Designing a Minibinder for a Superinfection Exclusion Protein

A tryptophan on a strand of the target presents its broad aromatic ring to the binder, with a loop phenylalanine and several acidic residues elsewhere in the site. The target is the superinfection exclusion protein of Alkanindiges hydrocarboniclasticus, and the binder is a 93-residue minibinder. All structures and outcomes here come from computation, not from experiment.

Target sequence: MTGSKPDNNTAINNQAGNFKNPLRVWWIPQFPMDEPFYVAVNTVEEGRLIMDTLAKYDIFQFENRIKPDYSNAGGLEEFEDGEWHEWQNEEGDTIDDLLRAEAGV

Starting binder: GLSKELQLIVVRQQLRDFLANRDEKLKQGIIDIDLDGFDLSDENDAKIIADYFIDYAKNYLGPGNPAKQILAGYSEDEKKELVLEAIKMIVKQ

The two are predicted to dock like this:
């Protein structure tokens, strides 16, 4: 790999003819923050697992008085054309849309 | 700081939560109008929803809430502009 890398994280590119844009989770567990906590992932499913884990850990921290409240935000980004953007599937659904559909909201 | 795109996504997420729980918020007296009849794609309805959400974020969201803190960094006109843009993002999906 000798080309340009995405900003903020080292991403794993699949160069064996299956070109995929890098993906990362962004997570804001609490304000103030200068920048989200980022986790590079290889698939949307990995991104969902990381987001679920971070949410559960936020709850754990709140319940054990490690932090004062439970108020977070997060999502999935895709690196395309030199910039990170909100990931969408072929139908235009964001990760937030998919998660809300599963929860019935 | 957060990019404009991330700021909009965070605000959109909290706005969708606000709207999803609007019946509960009416029962609690947090809002004083039933928002079920409002059309997010209607410019006037969107402006009314934005006003209710901004008030909600100011008076009812906790100090650690990402959307509240993002909005707090803007003037009142800028808050309304940002929330209206987030409403447009919801409508386009």

The binder's first helix lies across target Trp26 and runs toward Asp96, Asp97 and Arg100. Its N-terminus meets the target loop around Asp34, and its residues 64 to 69 sit by target Phe31 and Ser71. Every swap is in the binder, and each variant is compared with the reference, the best design so far.

In which direction do Gly1Met and Leu35Phe together push predicted binding?

Result: Upward, and both enter the reference. Met1, in the N-terminal loop, keeps the backbone hydrogen bond that glycine makes with target Asp34. Position 35, also in a loop, has no lasting target contact with either side chain. The contacts do not explain the gain, and neither swap can be credited alone.

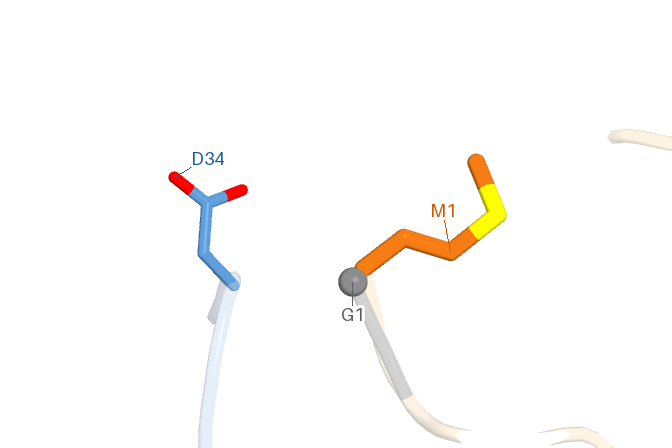
Gly1Met beside target Asp34, with the old side chain in gray, the new one in orange and target residues in blue. The close-ups each come from a single predicted structure, whose polar contacts are dashed; only those that persist from model to model count as bonds in the text.

Would Pro66Asn be expected to strengthen the binder's grip?

Result: No, the predicted grip weakens. Pro66, in the binder's third helix, rests against target Ile28 and Ala73. Asparagine keeps those contacts and adds a backbone hydrogen bond to target Ser71. The loss may instead reflect proline's ring, which restrains the backbone as asparagine cannot.

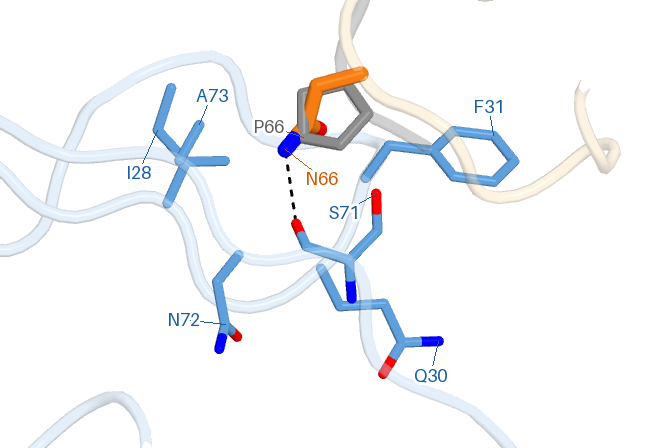
Pro66Asn among target Ile28, Phe31, Ser71 and Ala73.

Is Arg12Tyr predicted to improve binding, or is it a liability?

Result: It is a large predicted liability. Arg12, on the first helix, forms a salt bridge with target Glu86. Tyrosine gives that up to touch and hydrogen-bond with target Asp97. A neutral ring is probably a poor replacement for a positive charge on so acidic a surface.

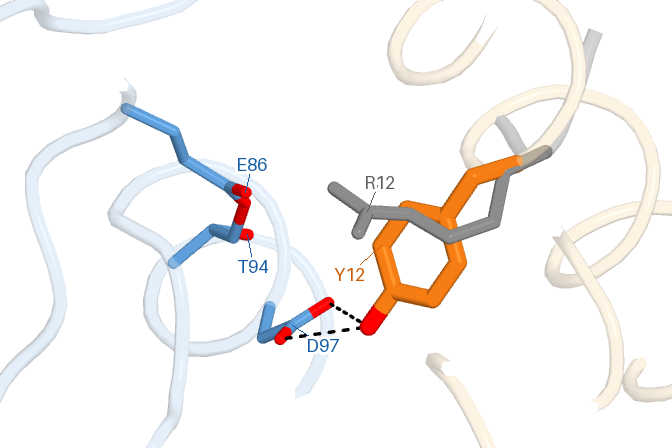
Arg12Tyr with target Glu86, Thr94 and Asp97.

Is Leu6Met a gain-of-affinity swap in the model?

Result: Yes, computed affinity improves, and Met6 joins the reference. From the first helix, leucine touches only target Trp26, whereas methionine also reaches Pro36 and Tyr38. Its longer side chain seems to cover more of this nonpolar patch. Binder Glu5 also settles against target Glu86 and near Glu77, despite their shared charge.

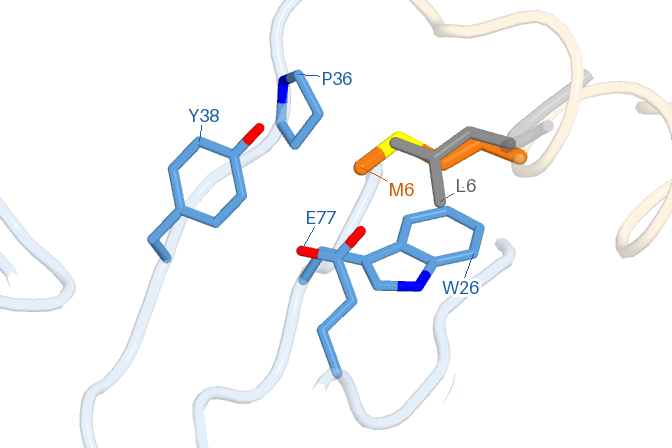
Leu6Met with target Trp26, Pro36 and Tyr38.

Suppose you need a binder predicted to be at least as good as the reference. Does the variant with Ile9Arg and Pro66Ile clear that bar?

Result: No, it falls short. On the first helix, Arg9 keeps isoleucine's contacts with target Trp26 and Glu86 and adds a salt bridge to Glu77. Pro66 now lies against target Phe31 and Ser71, and isoleucine there trades Phe31 for Ile28, Gln30 and Asn72. The backbone bonds from binder Met1 to target Asp34 and from binder Glu5 to target Glu86 disappear. Either swap could be responsible.

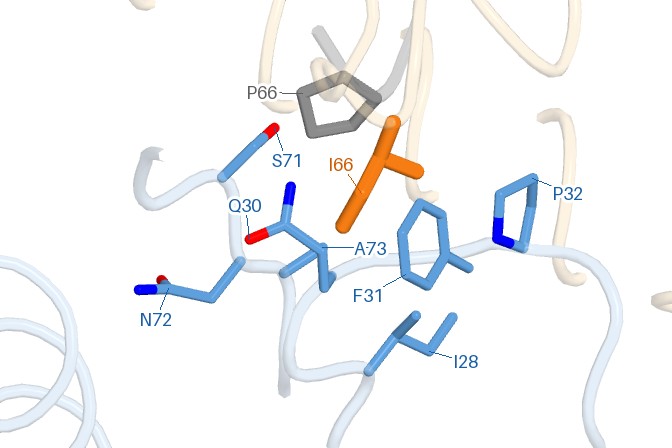
Pro66Ile among target Ile28, Gln30, Phe31, Ser71 and Asn72.

Which way does Met1Leu move predicted binding?

Result: Nowhere; it stays about level, and the reference keeps Met1. Leucine preserves the backbone bond to target Asp34 but drops one to Glu35. Methionine's particular side chain therefore seems dispensable.

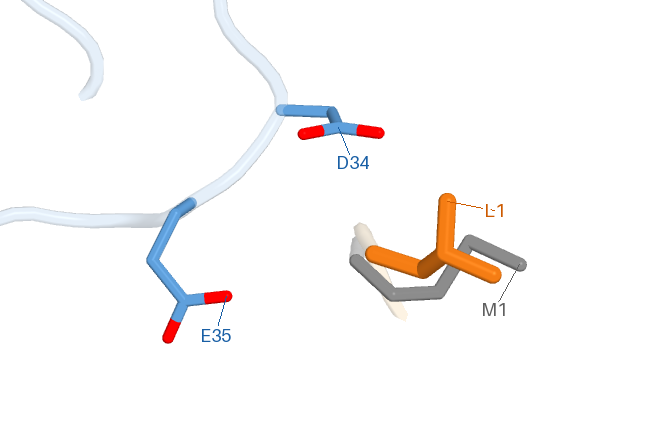
Met1Leu beside target Asp34 and Glu35.

Would Glu5Ala with Pro66Ser tighten the modelled grip?

Result: No, the modelled grip is far weaker. Glu5, on the first helix, lies against target His85 and Glu86 and hydrogen-bonds to the Glu86 backbone, while alanine makes no stable contact. Ser66 hydrogen-bonds to target Ser71 but leaves Phe31. Binder Val10 also loses target Phe31, and binder Gly64 its bond to Ser71. Two parts of the interface thin out together, so this variant cannot apportion the loss.

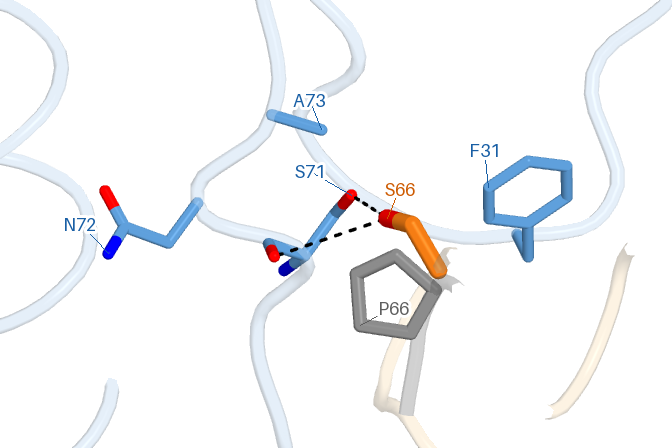
Pro66Ser with target Phe31, Ser71, Asn72 and Ala73.

Does Asn65His help predicted binding, or hinder it?

Result: Neither; it is about neutral and is not carried forward. Both asparagine and histidine at this loop position only graze target Ser71, so there is probably little to gain or lose between them.

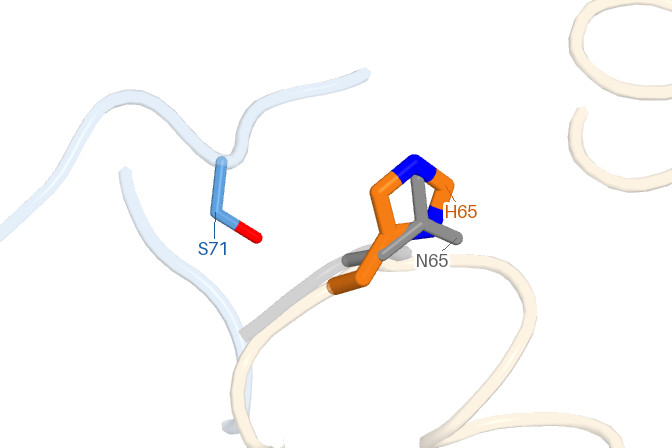
Asn65His beside target Ser71.

Does Leu2Gln raise computed affinity?

Result: No, computed affinity falls sharply. Leu2, in the N-terminal loop, nestles among target Ile28, Phe31, Asp34 and Pro36, and its backbone bonds to that of Asp34. Glutamine keeps only Ile28, and binder Met1 loses its own backbone bond to Asp34. A polar amide seems ill suited to this mostly hydrophobic niche.

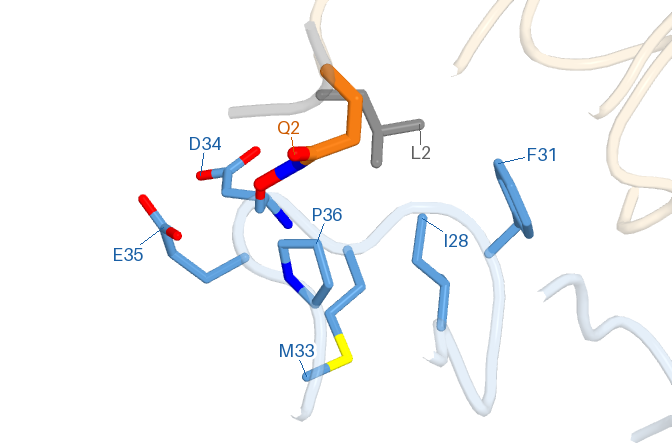
Leu2Gln among target Ile28, Phe31, Asp34 and Pro36.

Is the Met6Tyr variant predicted to be at least as good as the reference?

Result: Yes, it roughly matches it, though Met6 stays. Tyrosine still covers target Trp26 and Pro36, and it hydrogen-bonds to Tyr38 and Glu77. Meanwhile binder Glu5 loses its bond to the target Glu86 backbone. The patch apparently accepts a long chain or a ring, with no net reward for the new polar bonds.

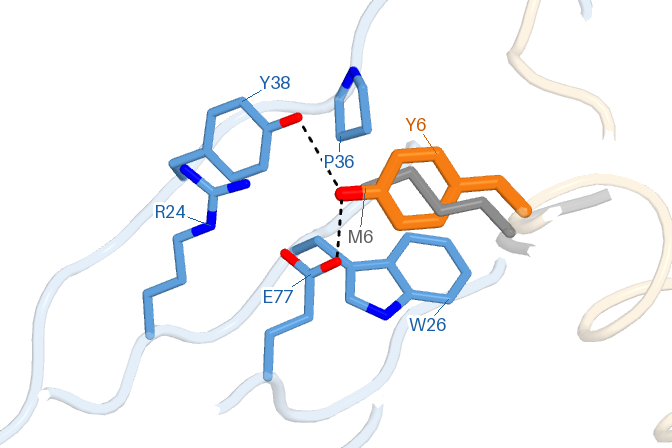
Met6Tyr with target Trp26, Pro36, Tyr38 and Glu77.

In which direction does Glu5Tyr push predicted binding?

Result: Downward. Tyrosine removes the like-charge pairing with target Glu77 and Glu86, touches both, and keeps the bond to the Glu86 backbone. However, it loses target His85, while binder Met6 loses target Tyr38 and binder Val10 loses target Phe31. The ring may disturb how the helix sits, outweighing any relief from repulsion.

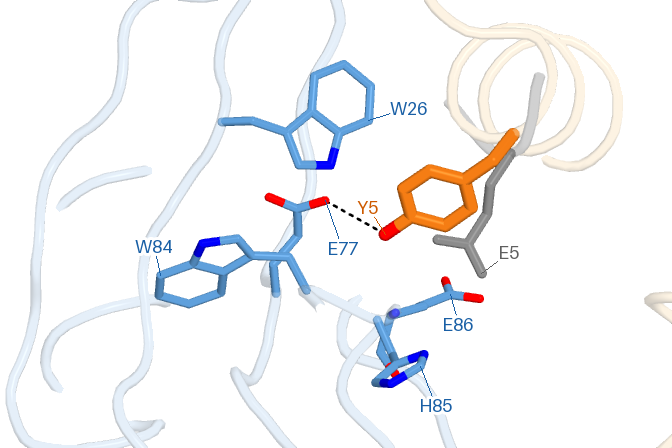
Glu5Tyr with target Glu77, His85 and Glu86.

Would Leu2Ala strengthen the predicted hold on the target?

Result: No, the predicted hold weakens greatly. Alanine only brushes target Ile28 and Asp34, giving up leucine's contacts with Phe31 and Pro36 and its backbone bond to Asp34. Binder Val10 loses target Phe31 too. Taken with the glutamine variant, this suggests that the niche needs both bulk and nonpolar character.

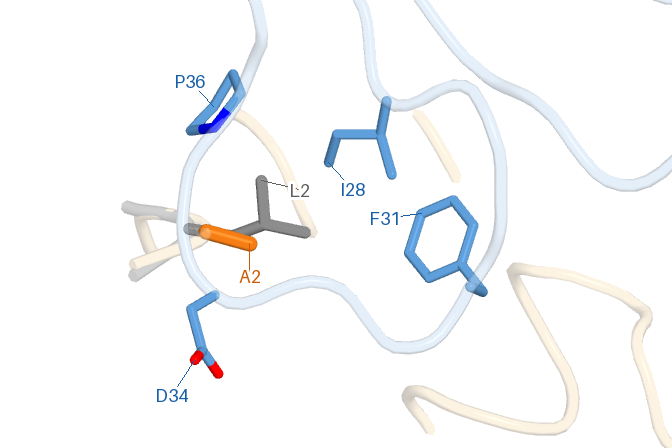
Leu2Ala among target Ile28, Phe31, Asp34 and Pro36.

Is Pro66Ser alone a predicted improvement or a liability?

Result: It is a predicted liability. Serine touches target Phe31 and hydrogen-bonds to Ser71, but binder Val10 and Gly64 again lose their respective contacts with those residues. Proline may hold the surrounding backbone in place. The drop is smaller than with Glu5Ala included, implying that alanine at position 5 carries its own cost.

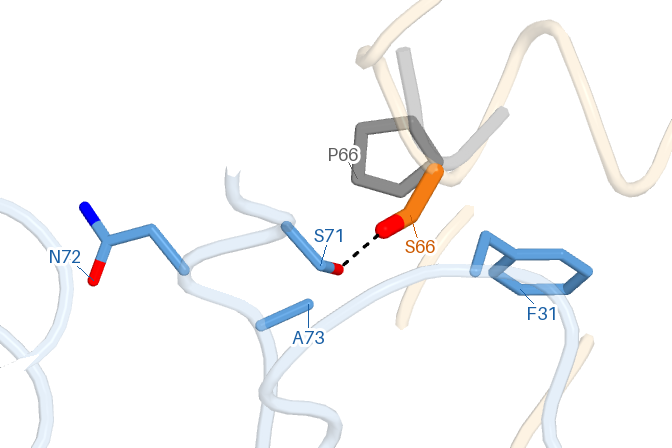
Pro66Ser with target Phe31, Ser71, Asn72 and Ala73.

Do Arg16Lys and Pro66Gln together bring a gain in computed affinity?

Result: No, they reduce computed affinity. On the first helix, Lys16 keeps arginine's salt bridge to target Asp97 and adds Asp96, while staying against the like-charged Arg100. Gln66 retains target Phe31 and Ser71, adding Ala73 and hydrogen bonds to Ser71. Binder Gln93 gains bonds to target Gly92 and Asp97, but binder Leu2 loses target Phe31 and binder Glu5 its close contact with target Glu86. This variant cannot separate the two swaps.

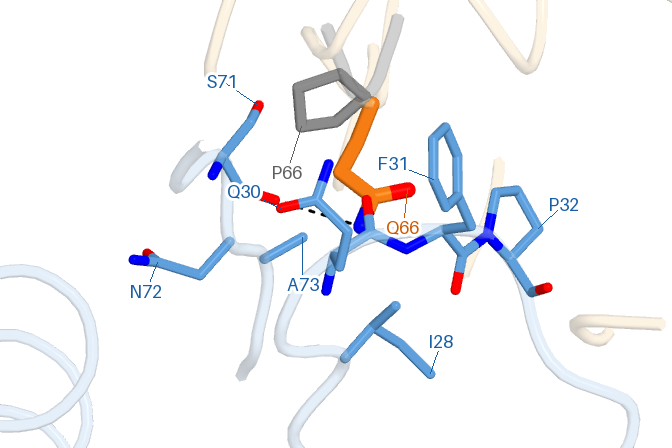
Pro66Gln among target Phe31, Ser71 and Ala73.

Does the variant with Met1Ile and Asn65Tyr reach the bar set by the reference?

Result: No, its predicted binding falls short. Ile1 keeps the backbone bond to target Asp34 and loses the one to Glu35, just as leucine does without penalty. Tyr65, like asparagine, only skims target Ser71. These contacts explain neither the decline nor which swap causes it.

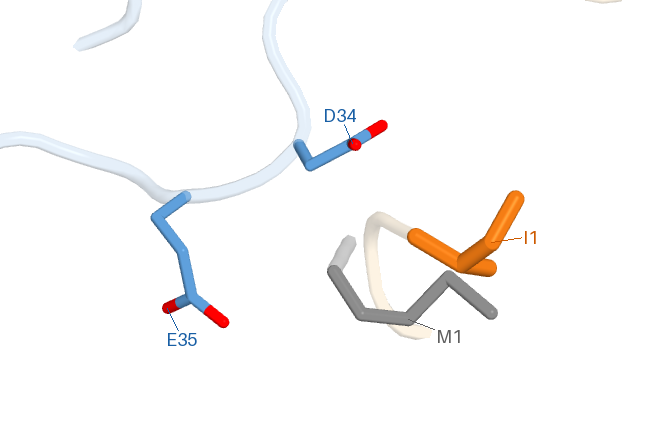
Met1Ile beside target Asp34 and Glu35.

Which way does Arg16Lys alone move predicted binding?

Result: Upward, and Lys16 enters the reference. Lysine keeps the salt bridge to target Asp97 and this time stands clear of Arg100. Binder Gln93 again bonds to target Gly92 and Asp97, although binder Glu5 loses its hold on target Glu86 and binder Met6 leaves target Tyr38. Reduced repulsion and the Gln93 bonds may both contribute. The earlier loss with this swap now points to its partner, Pro66Gln.

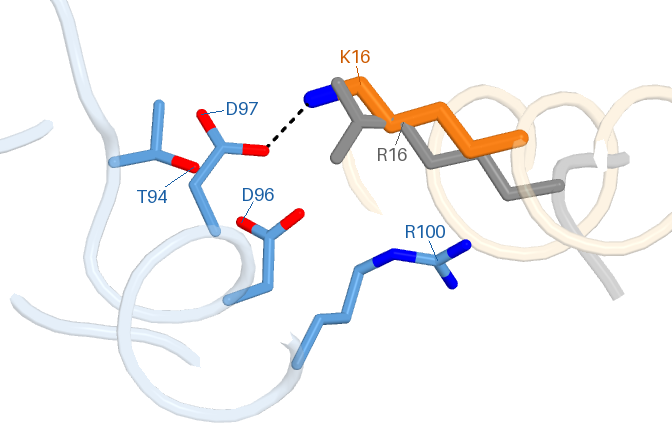
Arg16Lys with target Asp96, Asp97 and Arg100.

Would Arg12Lys be expected to strengthen the grip?

Result: No, predicted binding stays roughly where it is, and Arg12 remains. Arginine now bridges target Glu86 and Asp96, while lysine keeps only Glu86, and binder Lys16 picks up a hydrogen bond to target Thr94. Set beside the tyrosine variant, this suggests that a positive charge able to reach Glu86 is what matters.

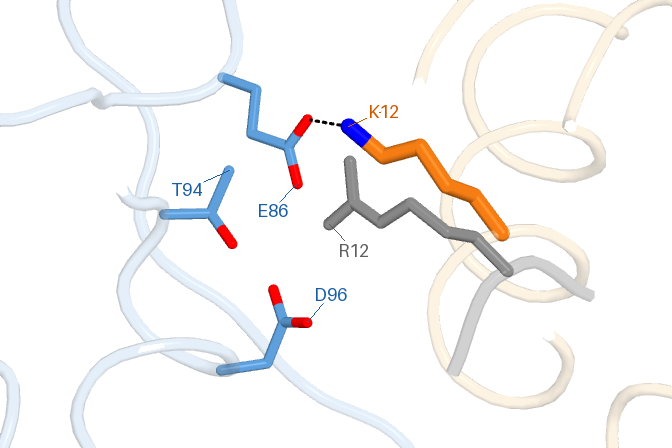
Arg12Lys with target Glu86, Thr94 and Asp96.

The best design overall carries Gly1Met, Leu6Met, Arg16Lys and Leu35Phe. Its predicted binding is far better than that of the starting binder, and its interface is modelled with confidence.

Final binder: MLSKEMQLIVVRQQLKDFLANRDEKLKQGIIDIDFDGFDLSDENDAKIIADYFIDYAKNYLGPGNPAKQILAGYSEDEKKELVLEAIKMIVKQ

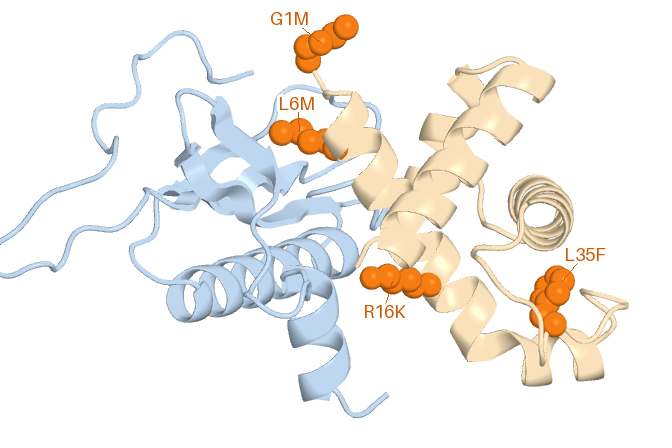
The final complex, with the target in pale blue, the binder in pale orange and the side chains that differ from the start as orange spheres.

The predictions favor a binder with nonpolar bulk at the start of its chain and positive charge farther along the first helix. They favor leucine at position 2, by target Ile28 and Phe31, and methionine or tyrosine at position 6, over target Trp26 and Pro36. Binder Ile9 also covers Trp26, though it is never varied alone. Position 12 does well with arginine or lysine facing target Glu86, and position 16 with lysine facing target Asp97. Positions 1 and 65 tolerate leucine and histidine, respectively.

The predictions disfavor a small or polar residue at position 2, a neutral ring at position 12, and tyrosine or probably alanine in place of Glu5. They also favor keeping Pro66 by target Phe31 and Ser71, since every variant that replaces it fares worse, even with new hydrogen bonds.